# A nanobody against HPr from Geotoga petraea

The target is an HPr family phosphocarrier protein from Geotoga petraea. The binding site combines helical residues, many of them hydrophobic, with neighbouring loops. None of these binders has been made or assayed, so every structure and outcome is a computed prediction.

Target sequence: MEKLALEVKNEEGFHIKPLTNLSKKLKGIDVDVVIKANGKESNIKSILGVLALGIKKGDQVEFKISGKEEQKAKDIIVEMEKEGFEN

Starting nanobody: QVQLQESGGGLVQAGGSLRLSCAASRSLSSFAVTNWYRQPPGMQRELVATIMSDGTIKYADSVKGRFTISRDRARNTVYLQMNSLKPEDTGVYYCNAIREYDGDTLYDEYWGQGTQVTVSS

A model of the two together, with the target as the first chain:
Amino acid sequence: MEKLALEVKNEEGFHIKPLTNLSKKLKGIDVDVVIKANGKESNIKSILGVLALGIKKGDQVEFKISGKEEQKAKDIIVEMEKEGFEN
Amino acid sequence: QVQLQESGGGLVQAGGSLRLSCAASRSLSSFAVTNWYRQPPGMQRELVATIMSDGTIKYADSVKGRFTISRDRARNTVYLQMNSLKPEDTGVYYCNAIREYDGDTLYDEYWGQGTQVTVSS
């Protein structure tokens, strides 16, 4: 299991577009990803579950990444964070 | 395969109203999220309104109180009622829908072709 903690810098929070971008980047990668924030967690497979976490700008989030390609997925998420999950 | 088709755009004077429609080729119950985006001339596409499968609705600050998103499940159609239109609302409006996928792809995302809205002063 790999873990990654980061602060959300997106003005609108960790909203629909960051999530769809993340989905595209993780396509075909053998991992399970859970996002924890605000005392709650959700698997990223559930877009409604993640949106319900209420992640806003400035919030701390933790990604819990497990699976055969967990390091590859962590590296991808790290790179996406550098660009604010906009790509 | 899902297809989304927008309609209802056009030319309207400032202060006027338009209702946009987004007809889906599949039941609306298959979408976790349906959105309206707009792309103003020379600008990036921006989120305008969201309706989620659980009934949750959200709006961009710039349209709150003026725009209303709604859906008709029987007609597989999502609407955007746009009132008190301003020239700043001019742009191409896109319907967007997201389906949760149980394979190795997290979400399927679908876009319509867009409908032009022009608000004259």

Residues are numbered sequentially along each chain, not by an antibody scheme. At the start, the binder's CDR3 lies along the target's L19 to G28 and I44 to I47, while CDR1 and CDR2 meet target I16, I47, L48 and L51. Every swap is in the binder, and each mutant is built from the running best and compared with it.

## CDR3 and the neighbouring loops

What happens when L106P and Y107F enter CDR3 together? The pair is predicted to diminish binding sharply. Binder L106 originally rests against target S23, I44 and K45, while Y107 lies among L19, T20, S23, I44 and I47 and hydrogen-bonds to S23 and I44. Proline restricts the backbone and phenylalanine lacks a hydroxyl, but the mutant has no reliable pose, and the effects cannot be separated.

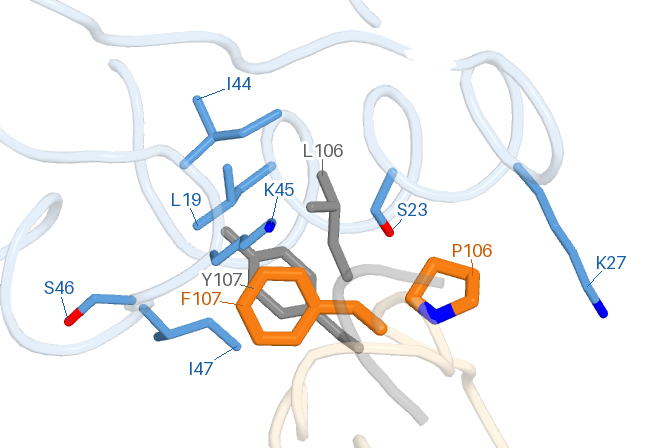
L106P and Y107F beside target S23, I44, K45 and I47, with old side chains gray, new ones orange and target residues blue. Dashes in these pictures mark polar contacts in a single prediction; only those that persist from model to model count as bonds in the text.

How about Y101G, earlier in CDR3? It is predicted to boost binding, and becomes the running best. Neither tyrosine nor glycine touches the target consistently, so the effect seems indirect; perhaps glycine lets the loop settle differently. Binder A32 now meets target L48, and binder E100 gives up its hydrogen bond to the I47 backbone and leans on K45. Binder T50 and I98 lose touch with target I16 and T20, respectively.

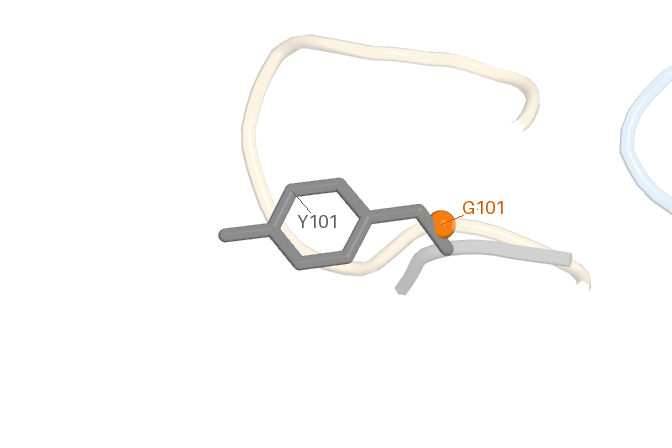
Y101G, with no target residue near enough to be drawn.

What does N35T in CDR1 do alongside Y107D? Predicted binding falls steeply, and the mutant finds no convincing placement. Binder N35 only grazes target I16, whereas Y107 nestles against L19, I44 and I47. Putting a short, charged aspartate on that hydrophobic surface is the likelier cause, though neither swap is tested alone.

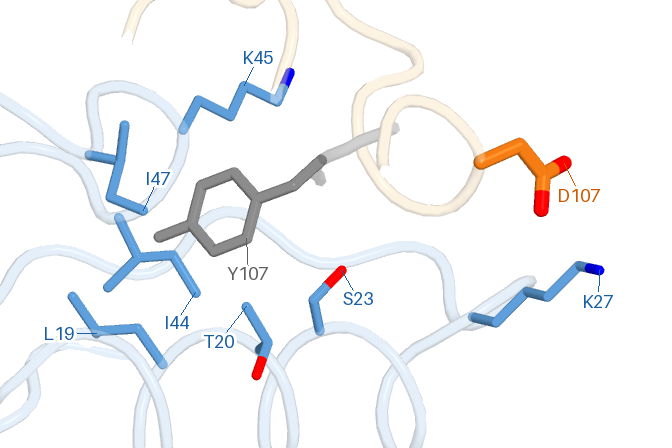
Y107D, laid onto the earlier design's pose, with target L19, T20, S23, I44 and I47.

And M52Y in CDR2, with E100H in CDR3? These are also predicted to diminish binding greatly, leaving the pose uncertain. Flexible M52 fits against target L48 and L51, where a rigid ring may sit poorly. Histidine also removes the negative charge that binder E100 holds near target K45, so either swap could be responsible.

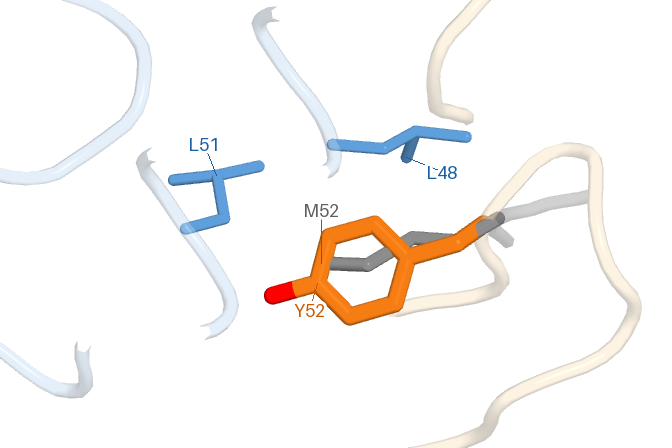
M52Y beside target L48 and L51.

What does Y107F do alone? It is predicted to diminish binding severely, with no dependable pose. Phenylalanine keeps the ring but lacks the hydroxyl with which tyrosine hydrogen-bonds to the backbone of target I44. That bond probably fixes the ring in place, and its loss could by itself explain the first mutant.

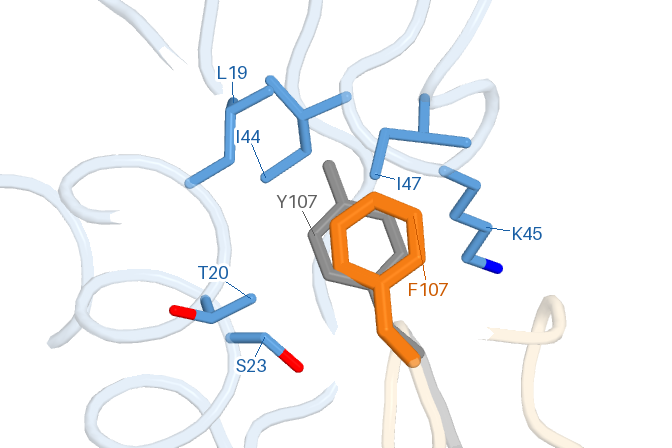
Y107F among target L19, T20, S23, I44, K45 and I47.

How does A32V in CDR1 fare? It is predicted to diminish binding, though less drastically. Alanine touches target L48, but valine meets I47 instead, and binder E100 loses contact with target K45. The branched side chain may nudge the binder out of its preferred position.

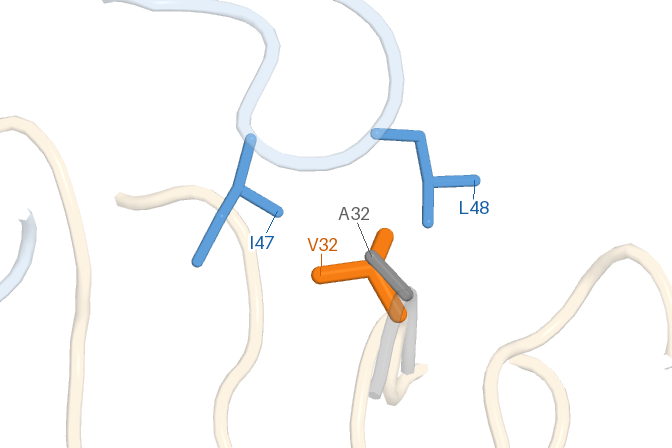
A32V beside target I47 and L48.

What if D104E accompanies Y107F? Predicted binding drops heavily, and the model cannot place the binder with confidence. Binder D104 hydrogen-bonds to target G28 backbone to backbone, which glutamate could in principle do too. Since Y107F alone gives a similar result, this says little about glutamate.

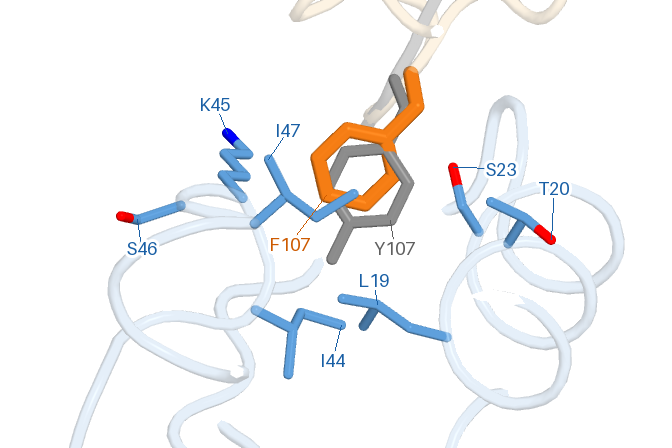
Y107F near target L19, S23, I44, S46 and I47.

What about Y107K? Lysine is predicted to diminish binding markedly, again without a settled pose. It is long but cannot reproduce tyrosine's flat face and precisely placed hydroxyl. It would also bring a positive charge close to target K45 and the hydrophobic I44 and I47.

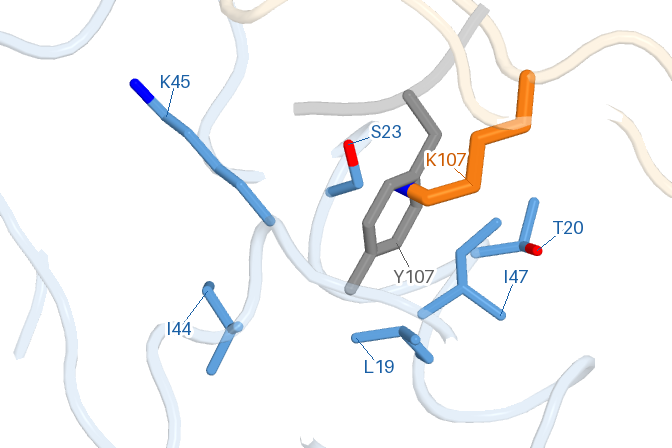
Y107K with target L19, T20, S23, I44, K45 and I47.

## Around CDR3 positions 104 and 106

What follows from D104L together with L106I? The pair is predicted to boost binding, and joins Y101G in the running best. Binder L104 keeps the backbone hydrogen bond to target G28 and extends its packing to I29 and D30. The swap also removes a negative charge near D30, which may relieve repulsion.

Binder I106 retains the contacts with target S23, I44 and K45 and adds L26. Elsewhere, binder D54 meets target L48 as A32 slips away from it, and binder E109 regains a salt bridge to target K24. This mutant alone cannot apportion the credit.

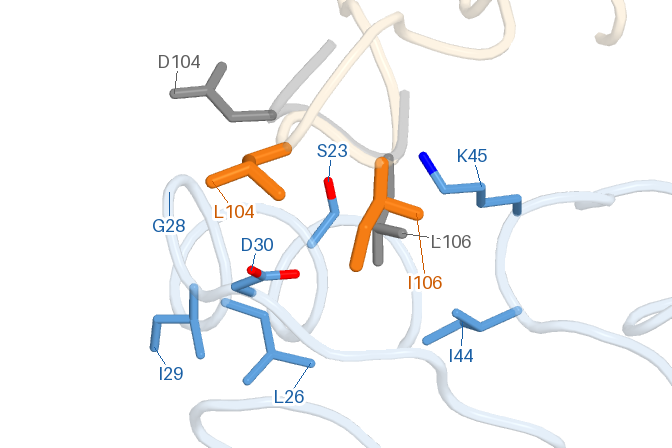
D104L and L106I with target S23, L26, G28, I29, D30, I44 and K45.

What comes of pairing A32I with L104S? A large loss of binding is predicted. Serine keeps the backbone bond to target G28 but gives up leucine's packing on G28, I29 and D30. Binder I32 presses on target I47 and L48, which alanine now only brushes, and binder E100 leaves target K45, as it does with A32V. Both swaps may contribute, and new contacts from binder V33 to target I16 and binder T105 to target K27 do not compensate.

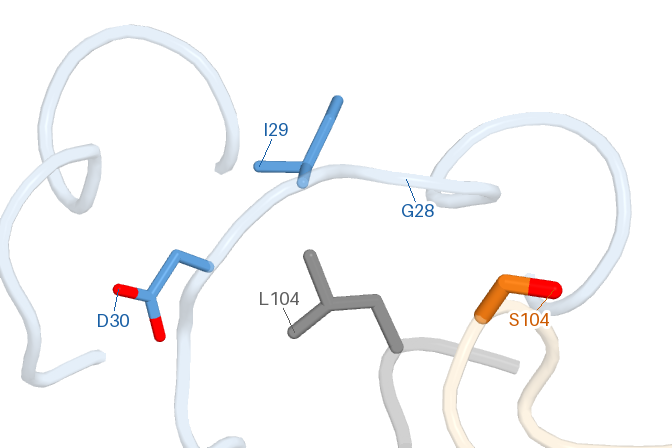
L104S beside target G28, I29 and D30.

How do G101D and Y107A behave together in CDR3? They are predicted to diminish binding strongly, and no trustworthy pose emerges. Binder G101 merely skims target K45, while alanine at 107 removes both the ring and its hydroxyl. The earlier swaps at 107 suggest that this loss would suffice, so the effect of G101D remains unknown.

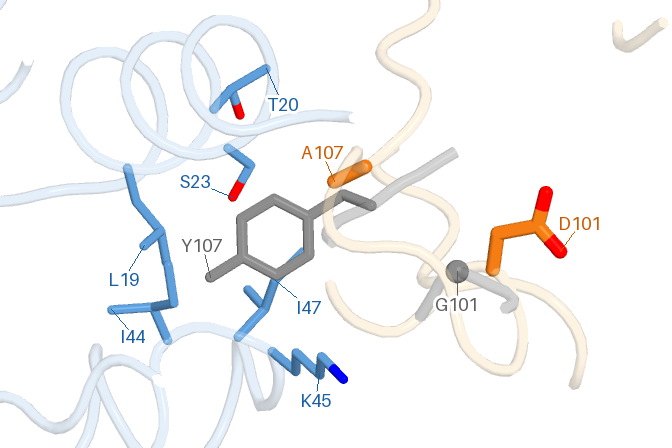
Y107A and G101D with target L19, T20, S23, I44, K45 and I47.

What if I106L restores the original leucine? Predicted binding is essentially unchanged, and the running best keeps isoleucine. Leucine touches the same target residues, including L26, although the salt bridge from binder E109 to target K24 disappears. This suggests that D104L supplies most of the earlier gain, and that the salt bridge matters little.

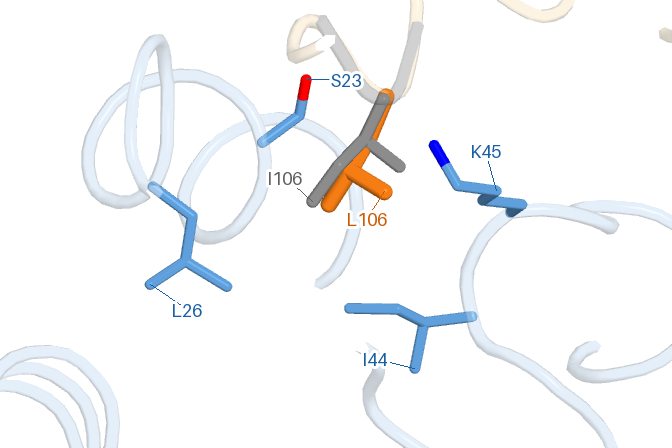
I106L with target S23, L26, I44 and K45.

And E100V combined with Y107R? This mutant is predicted to diminish binding steeply and has no clear pose. Valine removes the acid near target K45, while arginine puts a positive charge where tyrosine lies against I44 and I47. The result resembles Y107K, but the share due to valine is unresolved.

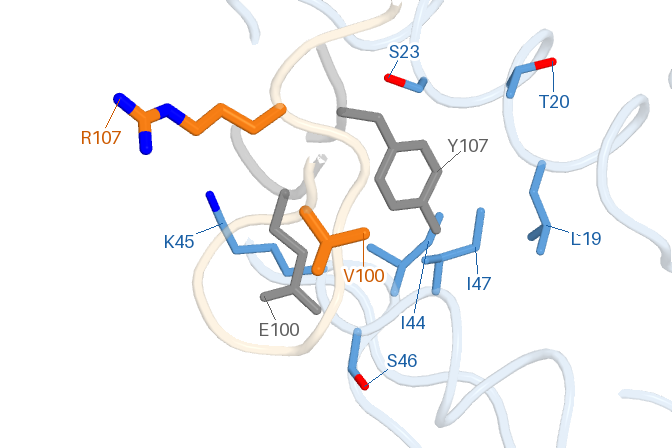
Y107R and E100V, laid onto the earlier design's pose, with target S23, I44, K45, S46 and I47.

What does L104W do? Tryptophan is predicted to diminish binding substantially. The backbone bond to target G28 survives, but the packing on G28, I29 and D30 vanishes, suggesting that the large ring cannot settle where leucine does. Binder E100 trades target K45 for a hydrogen bond to the I47 backbone, without making up the loss.

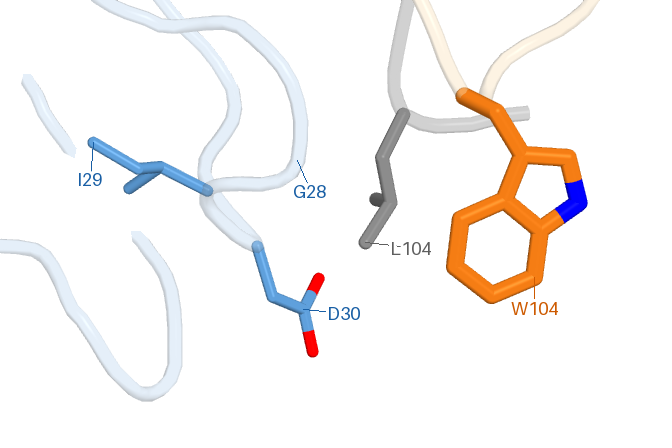
L104W beside target G28, I29 and D30.

How does I106Y compare? Here too the prediction is for much weaker binding. Tyrosine keeps isoleucine's contacts and even hydrogen-bonds to the backbone of target V31. However, binder L104 loses target I29, D54 loses L48, and E100 shifts from K45 to I47. The ring probably fits only by disturbing the rest of the interface.

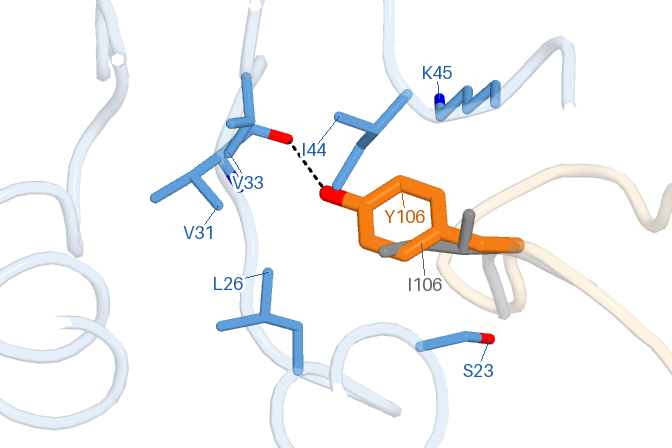
I106Y with target S23, L26, V31, I44 and K45.

What about T50D in CDR2, with I106V? Together they are predicted to diminish binding greatly. Binder D50 still touches target I16, but sets a charge against a hydrophobic side chain. The shorter V106 no longer reaches target L26, and binder D54 loses target L48. Either swap could account for the decline.

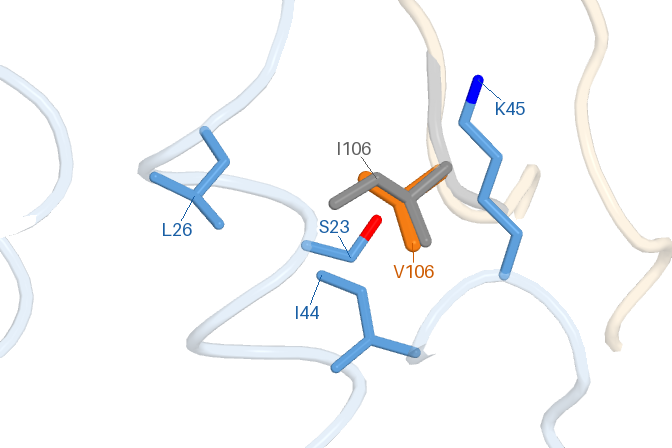
I106V with target S23, L26, I44 and K45.

What happens when E100R joins I106L? Predicted binding falls sharply, and the pose becomes unreliable. Because I106L alone makes little difference, arginine is the probable cause. It reverses the charge of a side chain lying against target K45, plausibly turning attraction into repulsion.

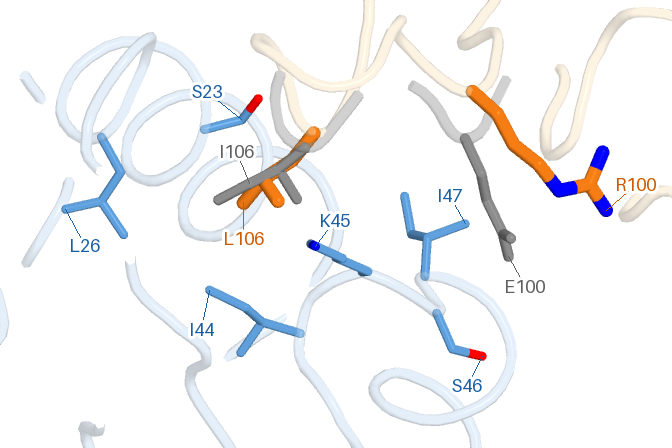
E100R and I106L with target S23, L26, I44, K45, S46 and I47.

## CDR1, CDR2 and the G28 loop

What does N35M do in CDR1? It leaves predicted binding about where it is, and is not carried forward. Methionine lies against target I16, which asparagine hardly reaches. The chemistry suits isoleucine, yet the added contact brings no clear benefit.

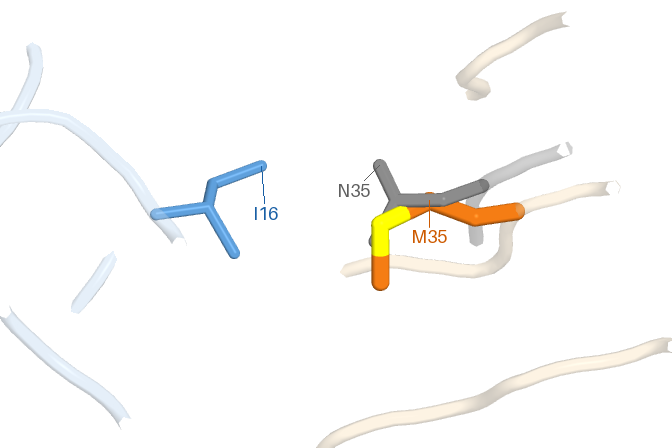
N35M beside target I16.

And D54N in CDR2, together with L104I? The combination is predicted to diminish binding considerably. Binder N54 has only a faint contact with target L48. Binder I104 still touches target G28 but loses the backbone hydrogen bond and the reach to I29 and D30, while E100 moves from K45 to the I47 backbone. Isoleucine's branch near the backbone may distort the loop, though D54N could also contribute.

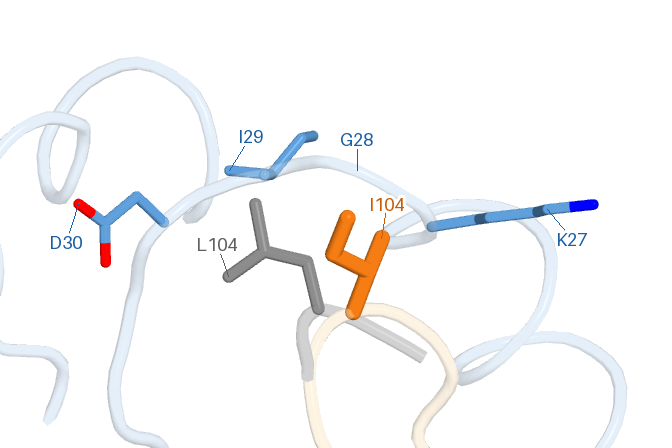
L104I with target K27, G28, I29 and D30.

## What this target asks of a binder

The best design overall carries Y101G, D104L and L106I. It is predicted to bind far better than the starting nanobody, with moderate confidence in the modelled interface.

Final sequence: QVQLQESGGGLVQAGGSLRLSCAASRSLSSFAVTNWYRQPPGMQRELVATIMSDGTIKYADSVKGRFTISRDRARNTVYLQMNSLKPEDTGVYYCNAIREGDGLTIYDEYWGQGTQVTVSS

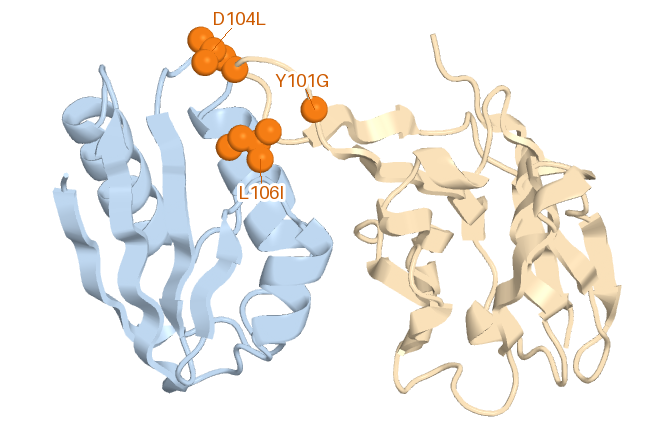
The final complex, with the target pale blue, the binder pale orange and the side chains that differ from the start as orange spheres.

The predictions favor tyrosine at binder position 107 above all, with its ring among target L19, T20, S23, I44, K45 and I47 and its hydroxyl bonded to the I44 backbone. They favor leucine at 104, which combines a backbone bond to target G28 with packing on I29 and D30. Position 106 suits isoleucine or leucine against target S23, L26, I44 and K45. Glycine is preferred to tyrosine at 101, and glutamate at 100 complements target K45.

Binder V33, T50, M52, D54 and I98 cover the hydrophobic patch of target I16, I47, L48 and L51, though none is varied alone. The predictions argue against replacing Y107, placing large rings at 104 or 106, putting a positive charge at 100, or enlarging A32. An added contact is not enough when it unsettles the contacts around it.